User: The target is ribonuclease P protein component 4 from a Candidatus Bathyarchaeota archaeon.

Target sequence: MGGKLFKEIATEIIRDLLNRAEKIIKEDKDLSLAKRYAKLALDISTKCRIKLSYVSPHIICKKCETIMIPGKTCTIRIRSKRFKHLVITCLVCGRKIRKPVIY

Starting antibody Fv, numbered sequentially along its heavy (H:) and light (L:) chains: VH: QVQLVQSGAEVKKPGASVKVSCKASGYTFDLLLVHWVRQAPGQGLEWIGKINPLKGDTHFNQKFEDRATLTVDRSTSTVYMELSSLRSEDTAVYYCAKLLPDLRLYWGQGTTVTVSS VL: DIQMTQSPSSLSASVGDRVTITCRTSGNDDDDLAWYQQKPGKAPKLLIYNTDSLDDAVPSRFSGSGSGTDYTLTISSLQPEDFATYYCQHLSEESITFGGGTKVEIK

The two are predicted to dock like this:
Amino acid sequence: MGGKLFKEIATEIIRDLLNRAEKIIKEDKDLSLAKRYAKLALDISTKCRIKLSYVSPHIICKKCETIMIPGKTCTIRIRSKRFKHLVITCLVCGRKIRKPVIY
Amino acid sequence: QVQLVQSGAEVKKPGASVKVSCKASGYTFDLLLVHWVRQAPGQGLEWIGKINPLKGDTHFNQKFEDRATLTVDRSTSTVYMELSSLRSEDTAVYYCAKLLPDLRLYWGQGTTVTVSS
Amino acid sequence: DIQMTQSPSSLSASVGDRVTITCRTSGNDDDDLAWYQQKPGKAPKLLIYNTDSLDDAVPSRFSGSGSGTDYTLTISSLQPEDFATYYCQHLSEESITFGGGTKVEIK
Repeated sequence: MGGKLFKEIATEIIRDLLNRAEKIIKEDKDLSLAKRYAKLALDISTKCRIKLSYVSPHIICKKCETIMIPGKTCTIRIRSKRFKHLVITCLVCGRKIRKPVIY
Repeated sequence: QVQLVQSGAEVKKPGASVKVSCKASGYTFDLLLVHWVRQAPGQGLEWIGKINPLKGDTHFNQKFEDRATLTVDRSTSTVYMELSSLRSEDTAVYYCAKLLPDLRLYWGQGTTVTVSS
Repeated sequence: DIQMTQSPSSLSASVGDRVTITCRTSGNDDDDLAWYQQKPGKAPKLLIYNTDSLDDAVPSRFSGSGSGTDYTLTISSLQPEDFATYYCQHLSEESITFGGGTKVEIK
């Protein structure tokens, strides 16, 4: 069984789905379709035990499963009070995602 | 450009219900969060609740949970706020507000609801 | 839920005075704080968003500052048209919270 090959194929499918979702959103098209693509990519990544952060720069809101596209479905703000970090606010559901700025 | 147009003023008797509409324009913005806020005469601003127009999920200020309903008609880009069992203290201007991509709120023009016997 | 304490509830000042209004939040949910001006019979007008960003066409005498739980709106030189009630507003993941308001009266 090609477990290594299976993960490679799954990775390419995940990337394609997320790229399609991004394009739909950037072209101001059907957000619900983009959301279905993002959800499918999440489901594949979970089933195949692939960490999305390793294969794609995209962020998906865990609550509403919307792909986070700055200026469209999310806003990014920089906080620097104690240490630099990003606050990503989902414009669809309002949830906030916090990521440290590393170097 | 985002525009929010609310339905006209309403006069209601105690115990009745009111349904206020908020029509949005803007392709992507039709699917972003909509908040409802009210202001009674001489009083401050009071948040009522929000709706996710994509799924219809709602969250309410606990004060209104039992009486408020938020719905969406995606085909017309319109959000509705219904408040039941009206009392005189529900007399207020009701605003819808849409979350913009930079987290500013864009406000509708307001709808005056008067509850009197 | 975020609790908001806005102070003072009212103040009197002369034209040209520096006016400072404060908002204290119960949370530390970053800098999603906005300031509104409201005149009688009018809808609230956004002045400041993201703590210190001026909205379009807002005069530069208005400024915002703060972080964490403590935020301020400053009017560097009060003008007659600045007679109004001011509200702070916090946007959390769950809800919007407004401060109780500050009525600014001109002496």

Reply: All structures and binding outcomes here are computed, not measured.

User: If we introduce L:E93Y in CDR-L3 for the first trial, should we expect the binder to improve?

Reply: No, expect a decline. The mutation trades a negative charge for an aromatic ring. Neither version has a reliable pose on the target, so contacts cannot explain the result. The starting design remains the parent, meaning the best design so far.

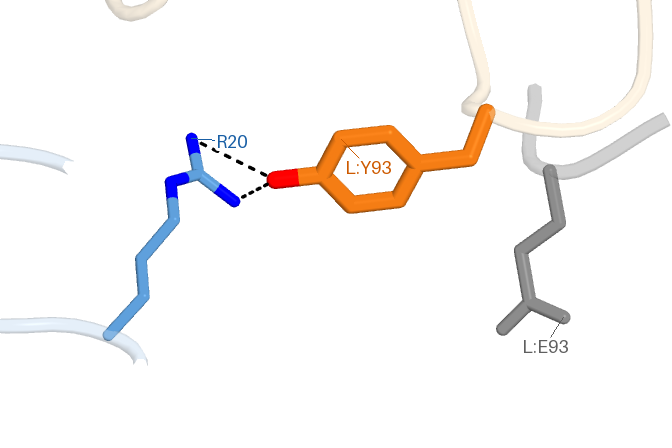
L:E93Y near target R20, with the old binder overlaid on the new pose (old side chain gray, new orange, target residues blue). Only one of the repeated predictions is pictured each time, with dashes for its possible hydrogen bonds; the description keeps to bonds found in a majority of the models.

User: Is L:N50E, in CDR-L2, likely to strengthen binding?

Reply: No, it probably weakens it. Glutamate is longer than asparagine and adds a negative charge, which might seem to suit a target rich in lysine and arginine. The pose stays uncertain, however, and the mutation is dropped.

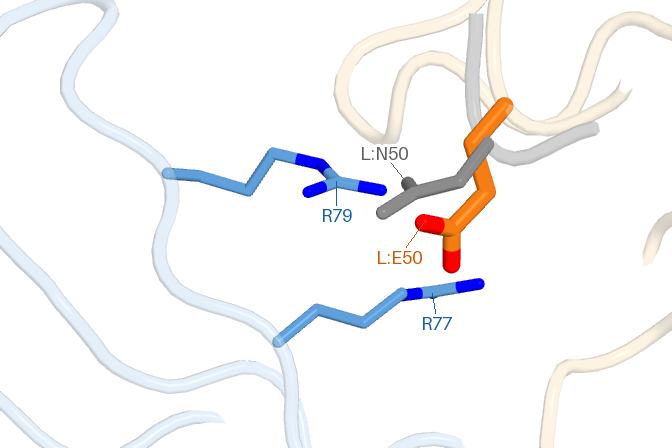
L:N50E with target R77 and R79.

User: How does the H:P101M variant, in CDR-H3, bind compared with the parent?

Reply: It is predicted to bind more weakly. Proline restricts the backbone, so methionine may loosen the loop, though there is no dependable pose to check this against. The proline stays.

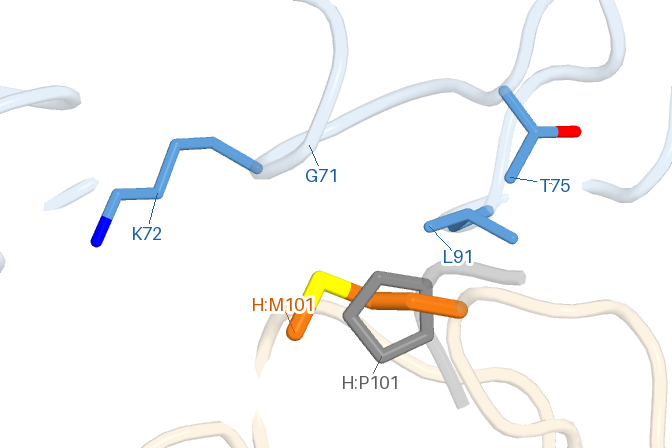
H:P101M with target G71, K72, T75 and L91.

User: Is binding preserved in the L:E93W variant?

Reply: No, predicted binding is reduced, and the pose is still unresolved. Both tyrosine and tryptophan fare worse here than glutamate, suggesting that losing the charge or adding a bulky ring is unfavorable. The parent keeps L:E93.

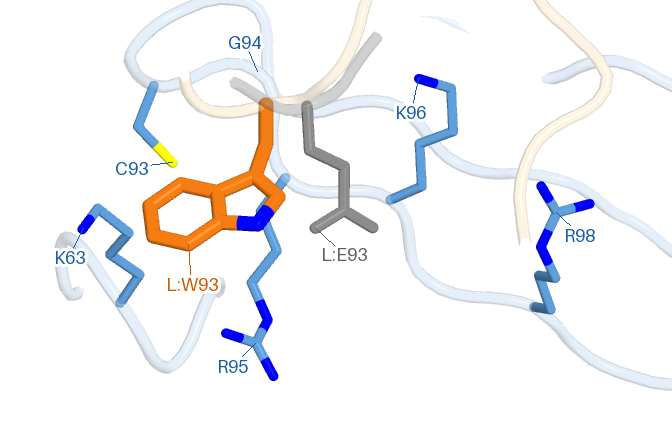
L:E93W with target K63, C93, G94, R95, K96 and R98.

User: Does binding rise after H:L32I, in CDR-H1?

Reply: No, it stays flat in the prediction. Isoleucine keeps leucine's size and hydrophobicity while moving the branch closer to the backbone. Neither version docks convincingly, and the parent is unchanged.

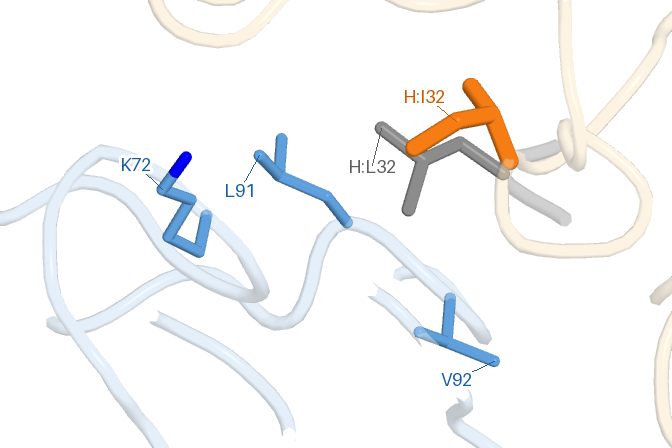
H:L32I with target K72, L91 and V92.

User: Should we expect an improvement from H:L33A, next along that loop?

Reply: No, expect a decline. Alanine removes most of a hydrophobic side chain, which could cost packing against the target or within the antibody. With no trustworthy pose, the cause remains open. The leucine is retained.

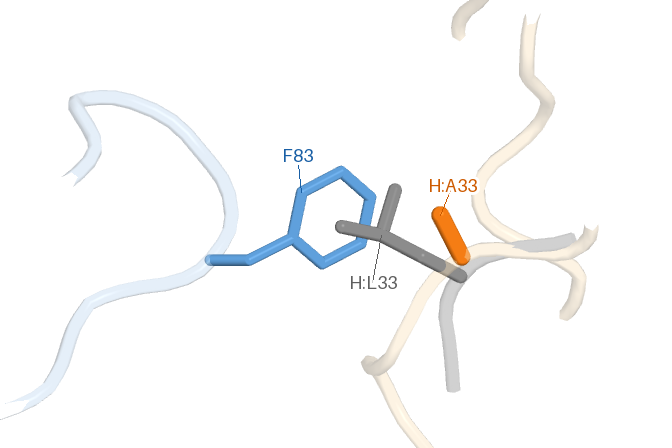
H:L33A near target F83, with the old binder overlaid on the new pose.

User: Is L:N50D likely to strengthen binding?

Reply: No, it is probably neutral, and the pose remains uncertain. Aspartate adds the same charge as glutamate but keeps asparagine's size, so the earlier decline may reflect length more than charge. The parent keeps L:N50.

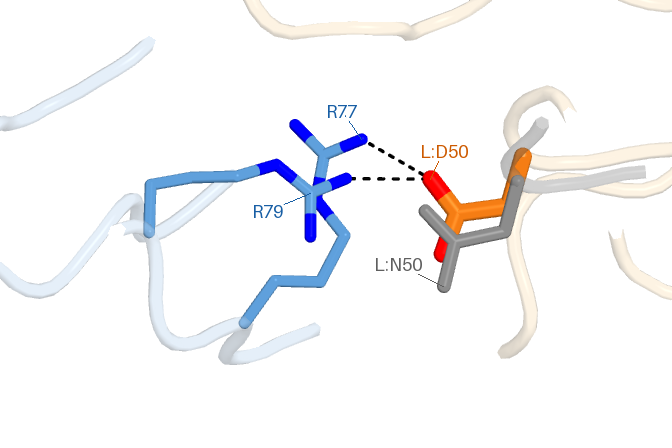
L:N50D with target R77 and R79.

User: How does the H:L31D variant, in CDR-H1, compare with the parent?

Reply: It is predicted to bind more tightly, and a credible pose now emerges. The new aspartate rests against target L31 and lies close to target D30. Neighboring negative charges should repel, so these contacts do not readily explain the gain. One possibility is that removing an exposed leucine discourages competing ways of docking. This variant becomes the parent.

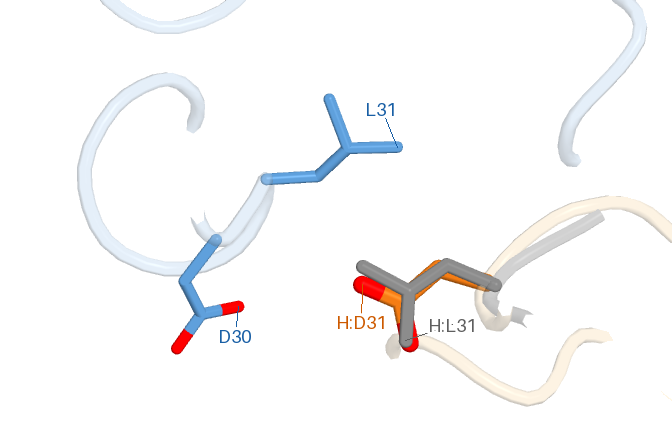
H:L31D with target D30 and L31.

User: Is binding preserved with H:N52Y, in CDR-H2?

Reply: No, it is predicted to fall. The asparagine packs against target V92. Tyrosine instead lies against target K63 and C93, hydrogen bonding to K63 and the C93 backbone. Elsewhere, H:P101 meets target K72, L:D31 forms a salt bridge with target R79, and L:D32 packs against target R77.

Against those gains, H:L54 leaves target V92, H:L103 leaves target T89, and H:P101 loses its backbone hydrogen bond to target T75. The larger ring appears to shift the binder, giving up a fit that the new contacts do not repay. H:N52 stays.

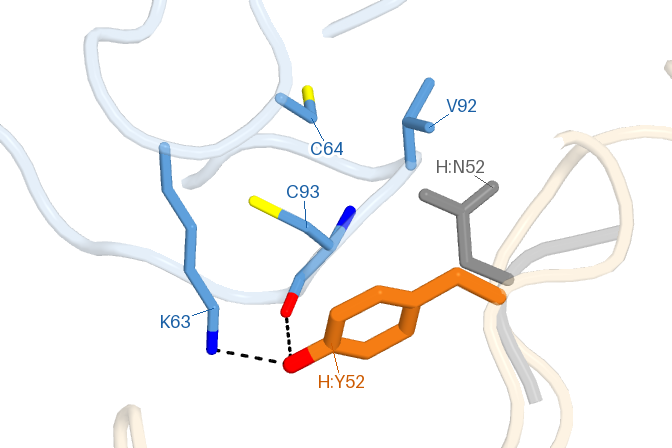
H:N52Y with target K63, C64, V92 and C93.

User: Does binding rise after H:L103N, in CDR-H3?

Reply: Yes, it rises in the prediction. Leucine lies across target T75, R77 and T89, all polar strand residues, whereas asparagine touches only T75. In the light chain, L:D30 gains a salt bridge with target R77, and a backbone hydrogen bond to target R79 passes from L:D30 to L:D29. Hydrogen bonds from the H:P101 backbone to target T75 and from L:N50 to target R77 disappear.

A polar side chain plausibly suits this surface better and leaves the arginine freer to pair with an acid. H:L103N joins H:L31D in the parent.

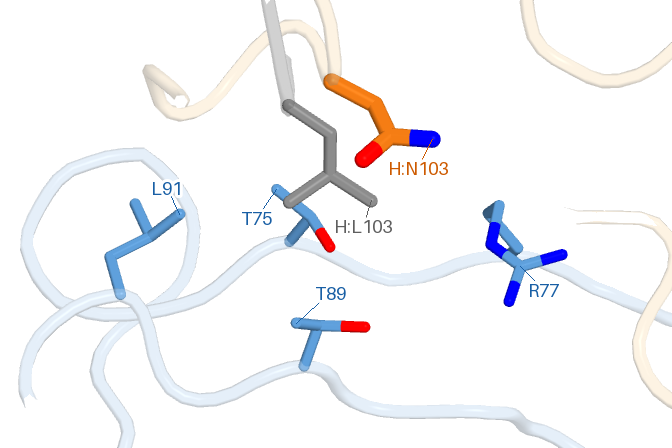
H:L103N with target T75, R77, T89 and L91.

User: If we introduce L:D32N in CDR-L1, should we expect the binder to improve?

Reply: No, expect no meaningful change. The aspartate forms salt bridges with target R77 and K96, while the neutral asparagine only grazes them. L:D30 also loses its salt bridge with target R98. Meanwhile, H:K55 settles against target K35 and C64, and L:E93 hydrogen bonds to the backbone of target K96. These gains may offset the lost charge pairs. The parent keeps L:D32.

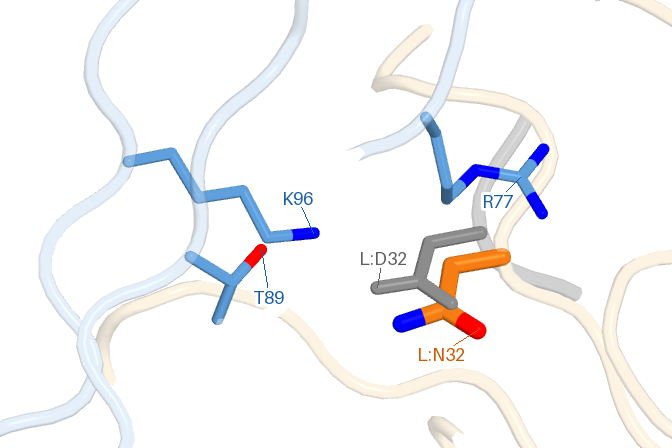
L:D32N with target R77, T89 and K96.

User: Is H:L99E, in CDR-H3, likely to strengthen binding?

Reply: No, it probably weakens it greatly. In the parent, this leucine packs against target L91, and with glutamate the binder no longer has a reliable pose. The likely reason is that a charge is costly to bury against a hydrophobic side chain, even on a positively charged target. The mutation is discarded.

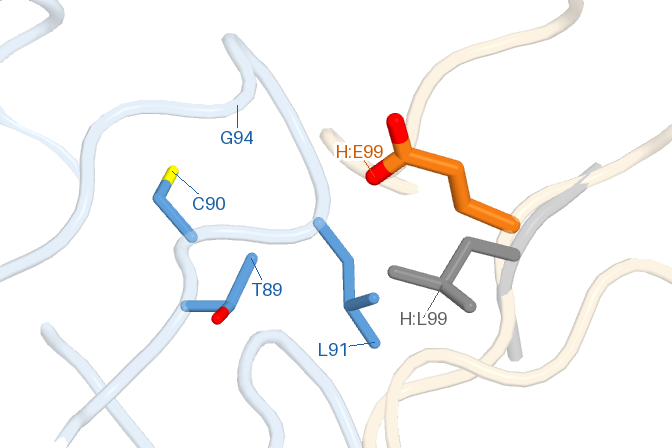
H:L99E with target T89, C90, L91 and G94, with the variant overlaid on the parent's pose.

User: How does the H:D102G variant, also in CDR-H3, bind compared with the parent?

Reply: It is predicted to bind more tightly. The aspartate makes no consistent contact, but glycine hydrogen bonds to target T75 through its backbone. Its neighbor H:N103 gains backbone and side-chain hydrogen bonds to T75, plus a hydrogen bond to target T89, although L:E93 loses a salt bridge with target R98.

Glycine's small size and flexibility probably let the loop settle against the strands, where the asparagine can use its polar groups. H:D102G is carried into the parent.

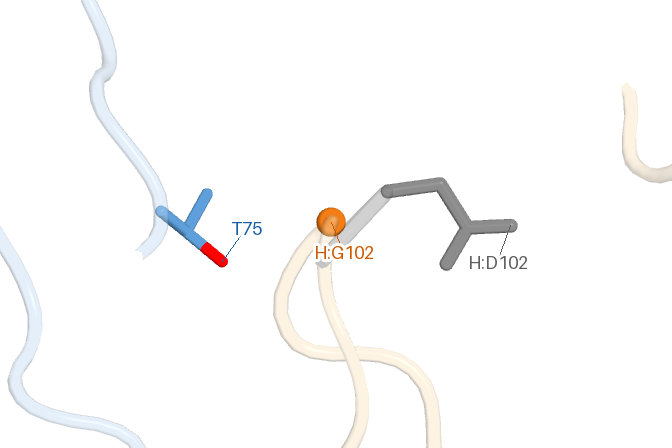
H:D102G with target T75.

User: Is binding preserved in the H:T28N variant, in CDR-H1?

Reply: Yes, predicted binding is essentially preserved. Threonine packs against target D28, in a loop, and asparagine only brushes it. That contact seems to contribute little. With nothing gained, the parent keeps H:T28.

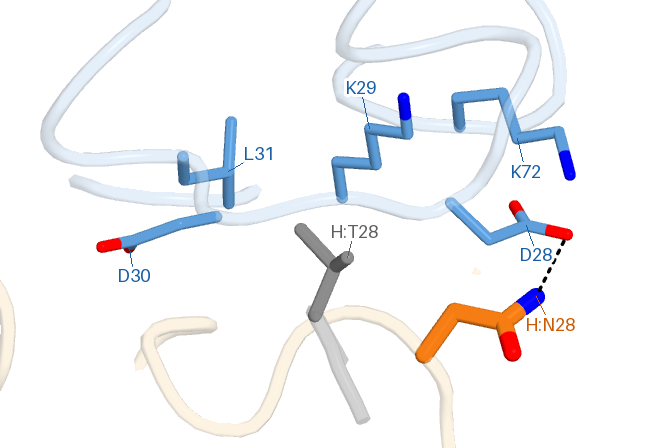
H:T28N with target D28, K29, D30, L31 and K72.

User: Does binding rise after H:L54M, in CDR-H2?

Reply: No, it is expected to stay flat. Leucine packs against L31, S32 and K35 on a target helix, and against target V92. Methionine keeps only the L31 and K35 contacts. H:R74 gains a hydrogen bond to target S32, while L:D29 loses its backbone bond to target R79. Either hydrophobic side chain appears adequate here, and the parent is unchanged.

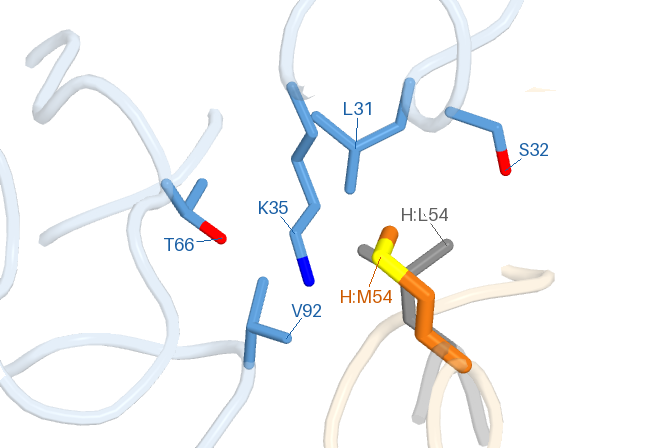
H:L54M with target L31, S32, K35, T66 and V92.

User: Should we expect L:D29N, in CDR-L1, to improve the binder?

Reply: No, expect no meaningful change. The aspartate hydrogen bonds to target R79 through its backbone, while asparagine merely skims target K81. Target R77 loses its salt bridge with L:D30 and its bonds to the L:D30 and L:D31 backbones, but gains one to the H:G102 backbone. This polar network seems able to rearrange at little cost. L:D29 stays.

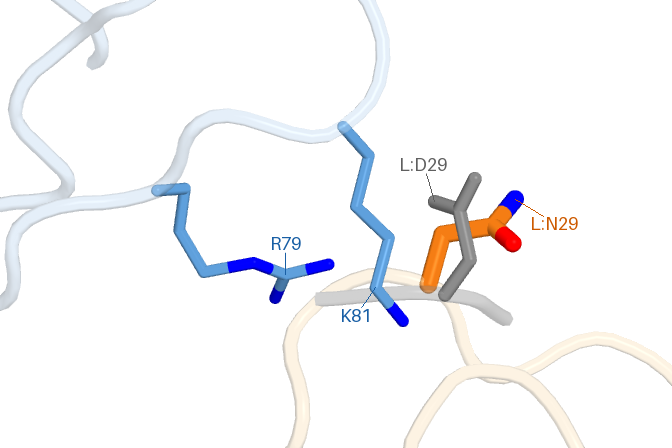
L:D29N with target R79 and K81.

User: Which design is best overall?

Reply: The one combining H:L31D, H:D102G and H:L103N. It is predicted to bind far better than the starting design, with moderate confidence in the modelled interface.

Its sequence is: VH: QVQLVQSGAEVKKPGASVKVSCKASGYTFDDLLVHWVRQAPGQGLEWIGKINPLKGDTHFNQKFEDRATLTVDRSTSTVYMELSSLRSEDTAVYYCAKLLPGNRLYWGQGTTVTVSS VL: DIQMTQSPSSLSASVGDRVTITCRTSGNDDDDLAWYQQKPGKAPKLLIYNTDSLDDAVPSRFSGSGSGTDYTLTISSLQPEDFATYYCQHLSEESITFGGGTKVEIK

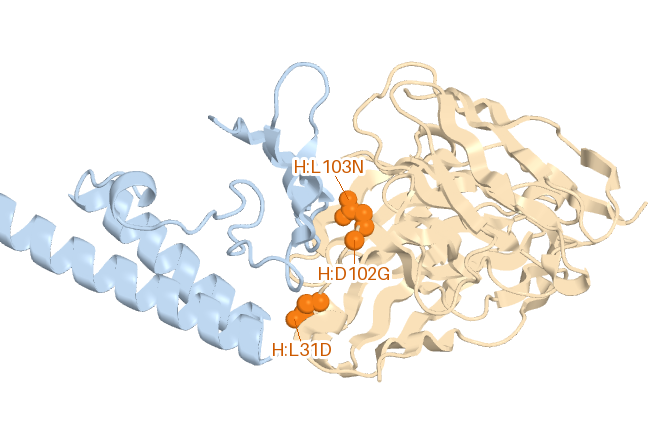
The whole final complex, with the target pale blue, the binder pale orange and side chains that differ from the start as orange spheres.

User: What does this target want from a binder?

Reply: The predictions favor hydrophobic cover for the target's L91–C93 loop. H:L32, H:L99 and H:P101 pack against L91, while H:L33 bonds to its backbone and covers V92 and C93. Compact H:N52 fits beside V92, and H:L54, where methionine also serves, reaches the adjoining helix. Near that helix, aspartate is preferred to leucine at H:31, though the contacts do not show why.

At target T75 and T89, the predictions favor small residues that hydrogen bond: glycine at H:102 and asparagine at H:103. The basic patch of target R77, R79, K96 and R98 is met by L:D30, L:D31 and L:D32, with L:E93 alongside. Neutralizing L:D29 or L:D32 alone is tolerated, so not every acid in that loop appears essential.

Above all, the predictions argue against glutamate at H:99, facing target L91. They also disfavor aromatic rings at H:52 and L:93, alanine at H:33, methionine at H:101 and glutamate at L:50.